# Nanobody mutations at the surface of a DUF7668 protein

The starting design was a 125-residue nanobody (VHH) modelled against a DUF7668 domain-containing protein from Gammaproteobacteria. All structures and changes in binding described here were predicted, and none was measured.

Target sequence, possibly one domain of the protein: MSQNIVAVEDEHASHPIATDWRPMLAEVVERFVKGDFNLSNPVSGVLPVETDVARHNKDYVTSYGQPLASLSNEVWNSSCAQWMGTHWDIIIDLCTATDGISDLVLTGKVVNINGKAMFTVGLIYVP

Starting design: QVQLQESGGGLVQAGGSLRLSCAASGGRISKYAVGWFRQAPGKEREFVAASLGSGGSTYYADSVRGRFTISRDNAKNTVYLEMNSLKPEDTAVYYCAATRFLRSPEPTPSEFNFWGQGTQVTVSS

Folding the sequences together gives this model.
Amino acid sequence: MSQNIVAVEDEHASHPIATDWRPMLAEVVERFVKGDFNLSNPVSGVLPVETDVARHNKDYVTSYGQPLASLSNEVWNSSCAQWMGTHWDIIIDLCTATDGISDLVLTGKVVNINGKAMFTVGLIYVP
Amino acid sequence: QVQLQESGGGLVQAGGSLRLSCAASGGRISKYAVGWFRQAPGKEREFVAASLGSGGSTYYADSVRGRFTISRDNAKNTVYLEMNSLKPEDTAVYYCAATRFLRSPEPTPSEFNFWGQGTQVTVSS
Repeated sequence: MSQNIVAVEDEHASHPIATDWRPMLAEVVERFVKGDFNLSNPVSGVLPVETDVARHNKDYVTSYGQPLASLSNEVWNSSCAQWMGTHWDIIIDLCTATDGISDLVLTGKVVNINGKAMFTVGLIYVP
Repeated sequence: QVQLQESGGGLVQAGGSLRLSCAASGGRISKYAVGWFRQAPGKEREFVAASLGSGGSTYYADSVRGRFTISRDNAKNTVYLEMNSLKPEDTAVYYCAATRFLRSPEPTPSEFNFWGQGTQVTVSS
């Protein structure tokens, strides 16, 4: 059963990631699964990945030693967003082929620009 | 959804020690900031200690600094509160709580999304 989660501008607590953002976030992760940490072809709603961010993320995943896998639907139950006054910081739990939902997270930011959510790719790491 | 369960409370004499455990299930506790809070009868829930994550900073309320230590055992998916030099004023129900984002420097209960059921600590004179 899917619920429609809307983005919440709440500076005091985190909330689930908005349902409307999930397709673009999942597409970003699919690109990373295929080894494209630069997002060589644009993803709708996603800003270009900064070169040092892409390099970090590729190196980190490689050193982690388990291949990334497509996000399971379950990740949305634990992934979250926090309103920071001007944007949301987000944490997406990542999957690996070995572990399913792993220790890895993808971070980033979402800003509403003219009614459209725009995502900036952040760092992949183990918190 | 991560679920939290406290254990290790009980009756102890002043000056004594206890270790509380906060066992997590349904999620990996290493991904969460964890806080301990306590509530004495007739008082509001107050901050005790927090850990921002594996390798992250720890913070303590002034009333417990130097006496209490928060720690983690990721292999057991558990966070601990080691309480030494206990005083009757430490008597309360102790709660563990977790969140993915923690705003510094003064954690409040409203910042935490997941809560345990609480464990009673009673310190006798």

Residues are numbered sequentially along each chain, not by an antibody scheme.

The nanobody sat on the target through CDR1 and CDR3. In CDR1, Arg28 formed a salt bridge with target Asp103, and Lys31 formed one with target Asp93. In CDR3, Arg100 also paired with target Asp93, while Phe101 lay across the target strands carrying Cys80 to Gln82 and Asp89 to Ile91. Binder Asn113 hydrogen-bonded to Ser14 in a target loop. This was the first working design, and each step was made from, and compared with, the best design up to that point.

## Step 1

With Tyr32Asn + Arg100His + Phe101Met, predicted affinity fell sharply, and the mutations were dropped. Binder Tyr32 had only grazed target Ser78, but Arg100 had hydrogen-bonded to that residue's backbone and rested on target Cys80 and Ile91, besides making its salt bridge. Histidine is shorter and mostly neutral, and methionine lacks the flat ring of Phe101. The variant could not be placed reliably on the target, and no single mutation could be blamed.

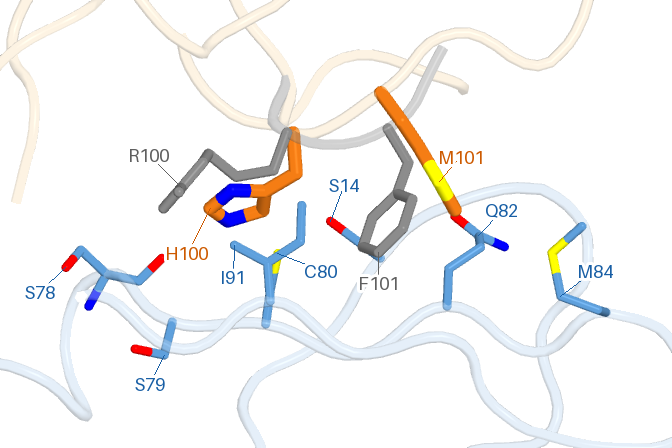
Phe101Met and Arg100His laid onto the earlier pose near target Ser78, Cys80, Gln82 and Ile91, with old side chains gray, new ones orange and target residues blue. Throughout, dashed lines are the polar contacts of just the one model drawn; only those that persist from model to model count as bonds in the text.

## Step 2

Arg100Leu + Phe101Ala made the modelled interface deteriorate severely and was not kept. No dependable pose emerged. Leucine cannot replace arginine's charge beside target Asp93, and alanine leaves only a methyl group where a ring had covered the target's strands. Either loss could have been costly.

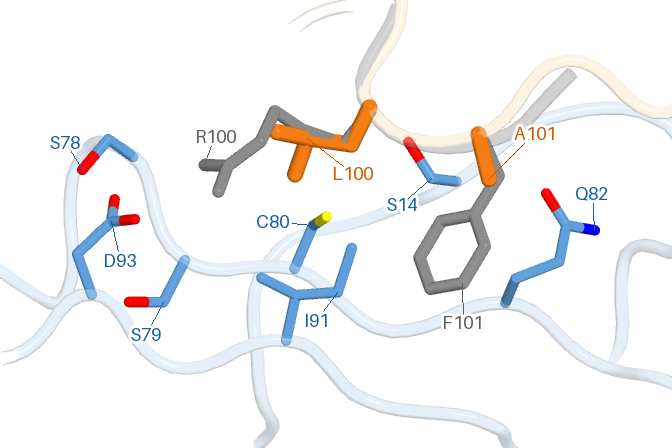
Phe101Ala and Arg100Leu laid onto the earlier pose, with target Cys80, Gln82, Ile91 and Asp93.

## Step 3

Arg100Leu + Phe101Leu brought a large fall in predicted affinity, so the starting design stayed. Leucine offered more bulk at binder position 101 than alanine had, yet the placement remained uncertain. Hydrophobic side chains alone apparently could not stand in for the salt bridge and the aromatic ring together.

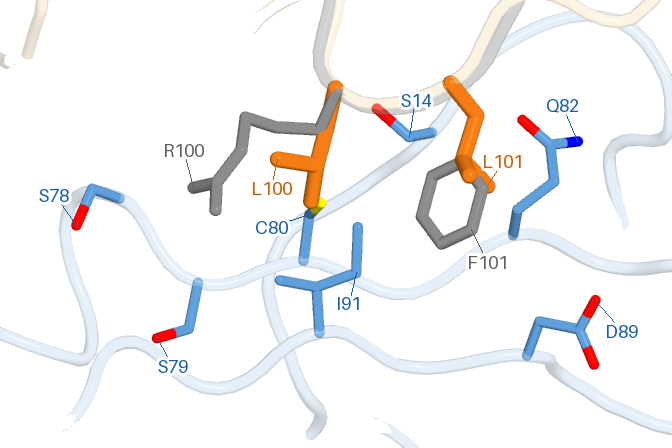
Phe101Leu and Arg100Leu laid onto the earlier pose, with target Cys80, Gln82, Asp89 and Ile91.

## Step 4

After Glu106Tyr + Glu111Gln, the modelled interface deteriorated greatly, and both CDR3 mutations were discarded. Binder Glu106 had made no lasting target contact, and Glu111 had only brushed target His12. Two negative charges were removed, but the old contacts do not explain why the variant had no convincing pose.

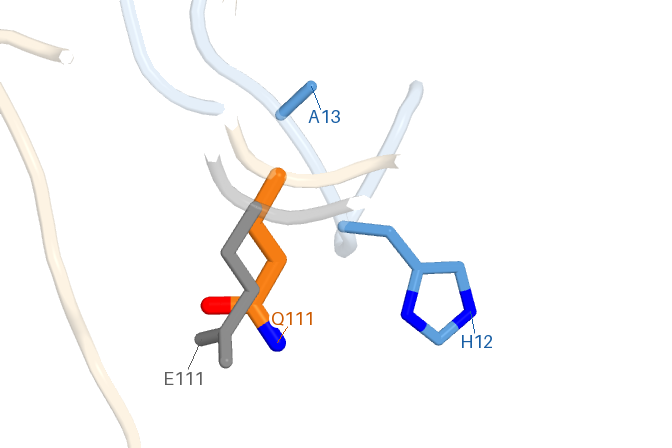
Glu111Gln beside target His12 and Ala13.

## Step 5

With Arg28Tyr, predicted affinity rose, and this variant became the working design. The CDR1 arginine had hydrogen-bonded to the backbone of target Ile101 and formed a salt bridge with target Asp103. Tyrosine gave up both but still lay against target Ser102 and Asp103. A rigid ring may cover this loop at less cost than a flexible, strongly hydrated arginine, although the contacts alone do not account for the gain.

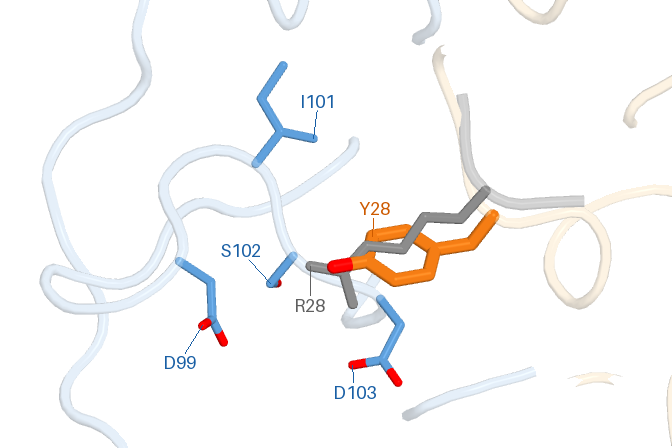
Arg28Tyr beside target Asp99, Ile101, Ser102 and Asp103.

## Step 6

Arg100His + Phe101Val + Arg103Gln sent predicted affinity far down and was set aside. Binder Arg103 had hydrogen-bonded to the backbone of target Glu11 and leaned on target Met84. The mutations thus shortened three contacting side chains in CDR3 and removed two positive charges. This probably left the loop too little to hold on with, and the complex could not be modelled with confidence.

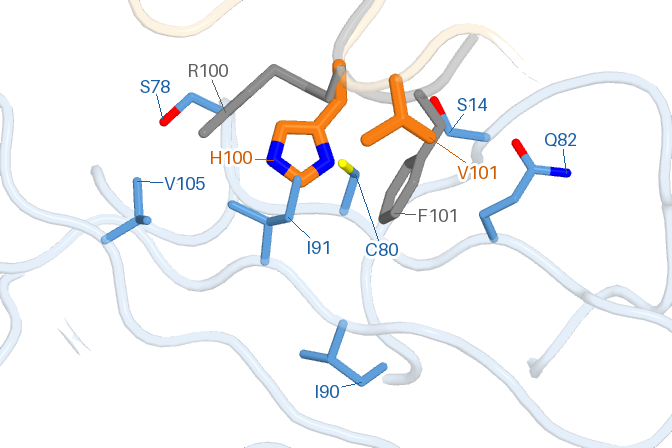
Phe101Val and Arg100His laid onto the earlier pose, with target Ser78, Cys80, Gln82 and Ile91.

## Step 7

Under Tyr32Arg, the modelled interface deteriorated severely, so the tyrosine was retained. Its light touch on target Ser78 does not explain why the variant lacked a reliable pose. The ring may support the shape of the binding loops, or another positive charge may be poorly tolerated next to binder Lys31.

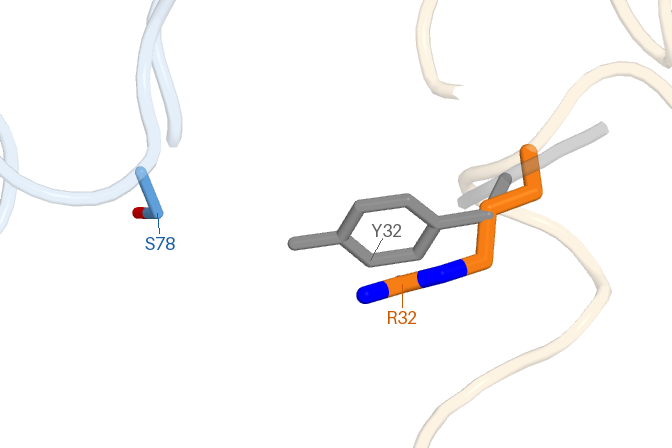
Tyr32Arg beside target Ser78.

## Step 8

Tyr28Arg + Glu106Asn lowered predicted affinity by a wide margin and was not adopted. The restored arginine rested on target Asp103 without a salt bridge and lost the tyrosine's contact with target Ser102. Nearby, binder Lys31 no longer touched target Pro127. Binder position 106 had no steady target contact before or after. CDR1 seemed less well seated, though an indirect effect of losing Glu106 could also have contributed.

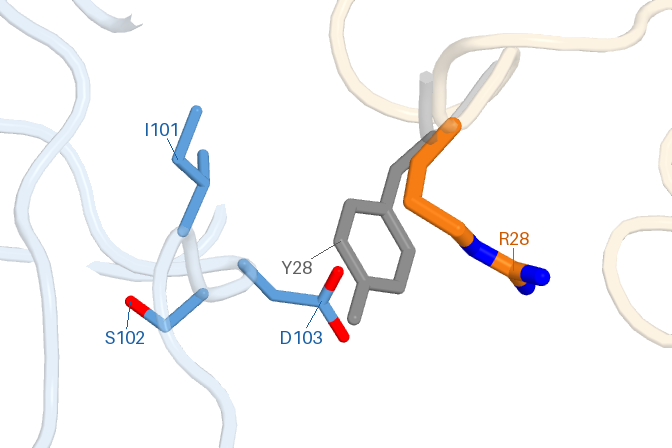
Tyr28Arg beside target Ile101, Ser102 and Asp103.

## Step 9

With Tyr28Arg + Ala33Gly + Glu106Asn, predicted affinity fell, and the working design stood. This time binder Arg28 did form a salt bridge with target Asp103, but its contact with target Ser102 was still missing, as was that of binder Lys31 with target Pro127. Neither Gly33 nor Asn106 engaged the target. The fall was smaller than in step 8, and Ala33Gly was the only difference, so glycine may have let CDR1 adjust around the arginine.

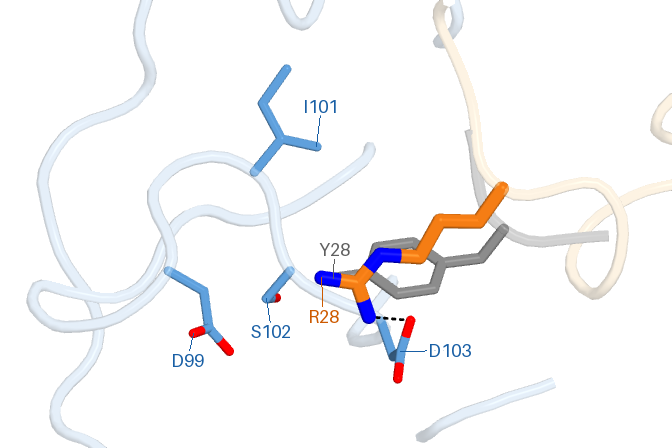
Tyr28Arg with target Asp99, Ile101, Ser102 and Asp103.

## Step 10

Ser54Phe left predicted affinity essentially unchanged and was not carried forward. The CDR2 serine had scarcely reached target Pro127, whereas phenylalanine lay against target Ile91, Tyr125 and Pro127. Those are suitable partners for an aromatic ring, but the added contact brought no clear benefit, perhaps because accommodating the ring had its own cost.

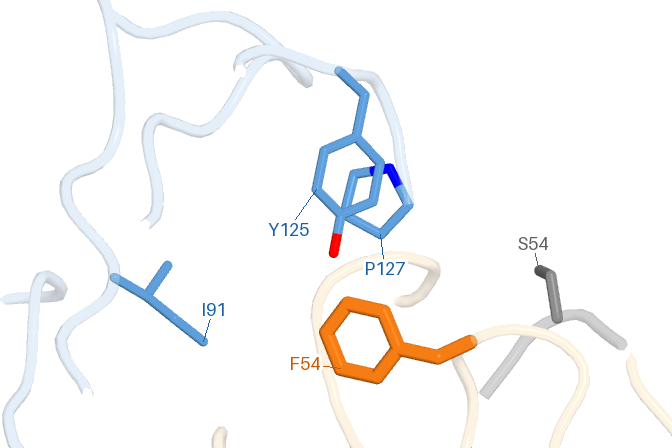
Ser54Phe near target Ile91, Tyr125 and Pro127, with the old binder laid onto the new pose.

## Step 11

After Ser30Val + Arg103Tyr, the modelled interface improved, and both mutations entered the working design. In CDR1, Val30 packed against target Val126, where serine had only skimmed target Pro127. In CDR3, Tyr103 kept the contact with target Met84 and exchanged a hydrogen bond to the backbone of target Glu11 for one to target Asp89. Valine suits a nonpolar neighbour, and tyrosine offers both a ring for methionine and a hydroxyl for aspartate. Either mutation, or both, could have produced the gain.

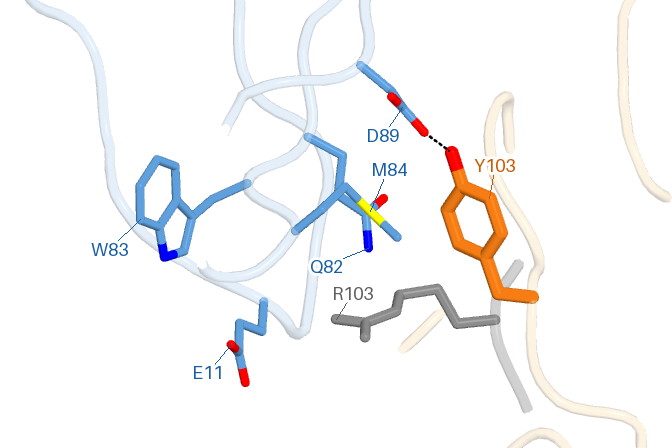
Arg103Tyr among target Glu11, Gln82, Trp83, Met84 and Asp89.

## Step 12

Leu52Thr + Ser110Glu + Glu111Asn raised predicted affinity, and all three were carried forward. Binder positions 110 and 111 had made only glancing contact with target His12. Now Glu110 lay against that histidine and hydrogen-bonded to it, while Asn111 hydrogen-bonded to its backbone. A closer polar fit to this target loop is a plausible reason for the gain. Position 52 in CDR2 had no stable target contact in either form, though its contribution was not tested separately.

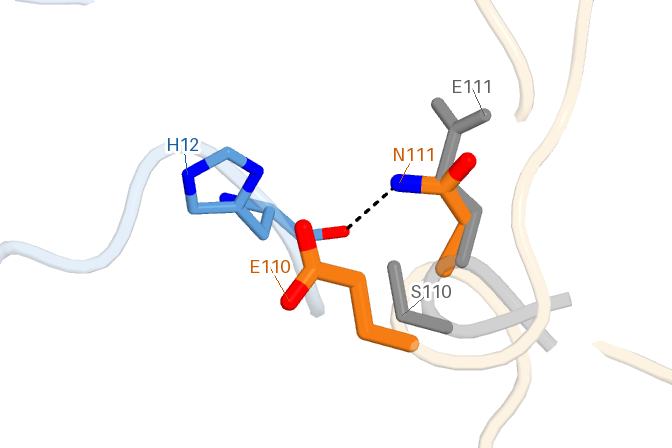
Ser110Glu and Glu111Asn around target His12.

## Step 13

With Tyr28Lys + Val30Ser + Tyr103Arg, predicted affinity held about level, and the working design was kept. Binder Lys28 formed a salt bridge with target Asp103 but did not cover target Ser102. Binder Ser30 lost the packing against target Val126, and binder Lys31 lost target Val105 and Pro127. Binder Arg103 traded the bond to target Asp89 for one to the Glu11 backbone and rested on target Gln82 and Met84. Since undoing step 11 caused no clear net loss, lysine at position 28 may have compensated.

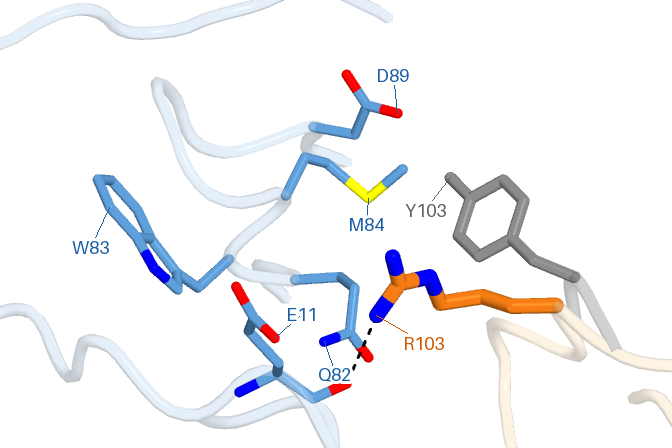
Tyr103Arg among target Glu11, Gln82, Trp83, Met84 and Asp89.

## Step 14

Tyr28Glu + Lys31Leu + Arg100Tyr caused a steep fall in predicted affinity and was rejected. The mutations removed both binder side chains that had formed salt bridges with target Asp93, and put a negative charge at the position facing target Asp103. No trustworthy pose was found, consistent with a poor electrostatic match to this acidic patch.

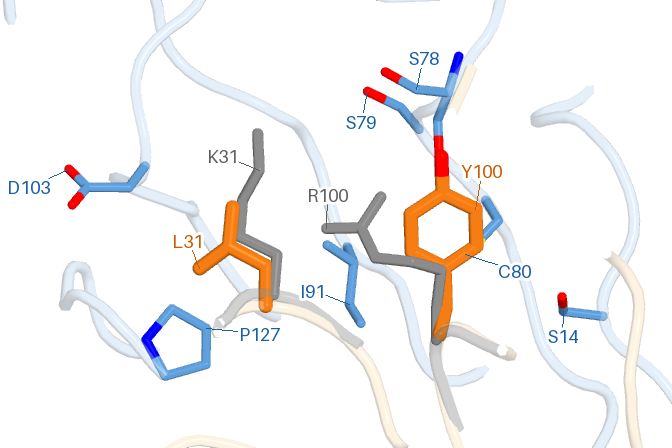
Lys31Leu and Arg100Tyr laid onto the earlier pose, with target Cys80, Ile91, Asp103 and Pro127.

## Step 15

Under Arg100His + Tyr103Asn + Asn113Glu, the modelled interface deteriorated greatly, and none of the three was kept. The original side chains had engaged target Asp93, Asp89 and Ser14, respectively. Histidine and asparagine may have been too short to preserve the first two links, and glutamate lacks asparagine's hydrogen-bond donor. With the variant's placement uncertain, its new contacts could not be assigned.

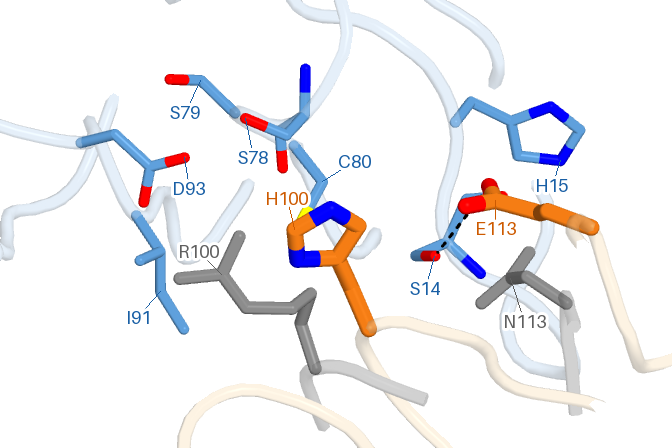
Arg100His and Asn113Glu near target Ser14, His15, Ser78, Cys80 and Asp93.

## Step 16

Phe101Asp + Glu110Gln cut predicted affinity heavily and was discarded. Binder Asp101 only grazed target Gln82, where phenylalanine had spanned the strands, and Gln110 lost hold of target His12. Binder Arg100 also came away from target Ile91, and binder Asn113 lost its hydrogen bonds to target Ser14. A small charged group is probably ill suited to a partly nonpolar surface next to target Asp89, though the loss at His12 may have added to the fall.

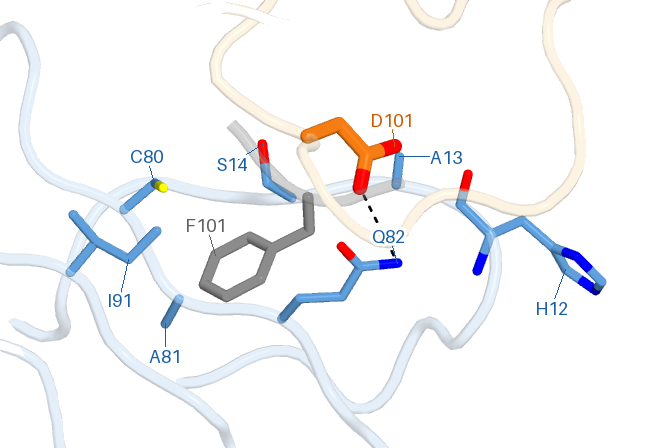
Phe101Asp near target Ser14, Cys80, Ala81, Gln82 and Ile91.

## Step 17

With Phe101His, predicted affinity fell, so phenylalanine stayed. Histidine still lay against target Gln82, Asp89 and Ile91 and gained a hydrogen bond to target Ser14, but it lost target Cys80, Ala81 and Ile90. Binder Asn113 also lost its bond to the side chain of target Ser14. This isolated mutation suggests that broad nonpolar coverage mattered more here than a new hydrogen bond.

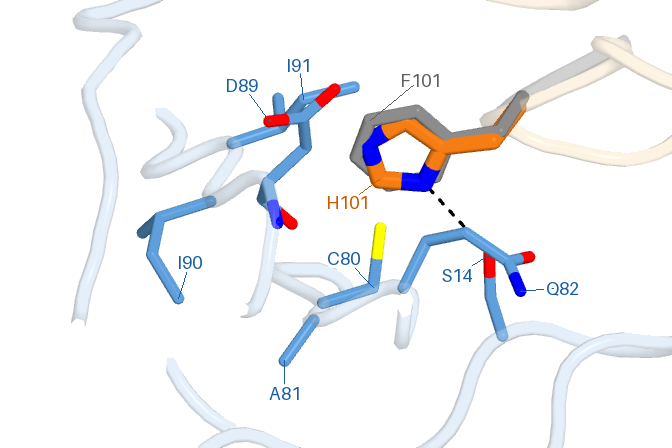
Phe101His among target Ser14, Cys80 to Gln82 and Asp89 to Ile91.

## The final design

The best design overall came from step 12 and carried Arg28Tyr + Ser30Val + Leu52Thr + Arg103Tyr + Ser110Glu + Glu111Asn. Its predicted affinity was far above that of the start, and its interface was modelled with confidence.

Final sequence: QVQLQESGGGLVQAGGSLRLSCAASGGYIVKYAVGWFRQAPGKEREFVAASTGSGGSTYYADSVRGRFTISRDNAKNTVYLEMNSLKPEDTAVYYCAATRFLYSPEPTPENFNFWGQGTQVTVSS

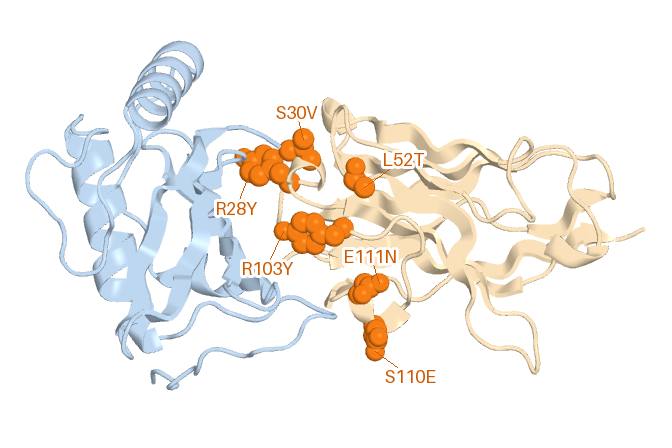
The whole final complex, with the target pale blue, the binder pale orange and side chains that differ from the start as orange spheres.

## What this target wants from a binder

The predictions favored an interface centred on binder Lys31, Arg100 and Phe101: two long, positive side chains meeting target Asp93, and a nonpolar aromatic ring across the strands around target Cys80 and Ile91. Every variant that altered this group fared worse, although only Phe101 was mutated alone.

Around that centre, they favored tyrosine at binder position 28 against target Ser102 and Asp103, with lysine a possible alternative. Small, nonpolar Val30 met target Val126, and Tyr103 offered a ring and a hydroxyl to target Met84 and Asp89. Binder Glu110, Asn111 and Asn113 supplied hydrogen bonds to the target loop carrying His12 and Ser14. Most of these residues were tested only in combination.

The predictions argued against small or polar residues at binder position 101, against stripping the positive charges facing target Asp93, and against arginine at binder positions 28 and 32. They also suggested caution with binder Tyr32 and Glu106, since every variant replacing either lost predicted affinity despite their slight or absent contact with the target.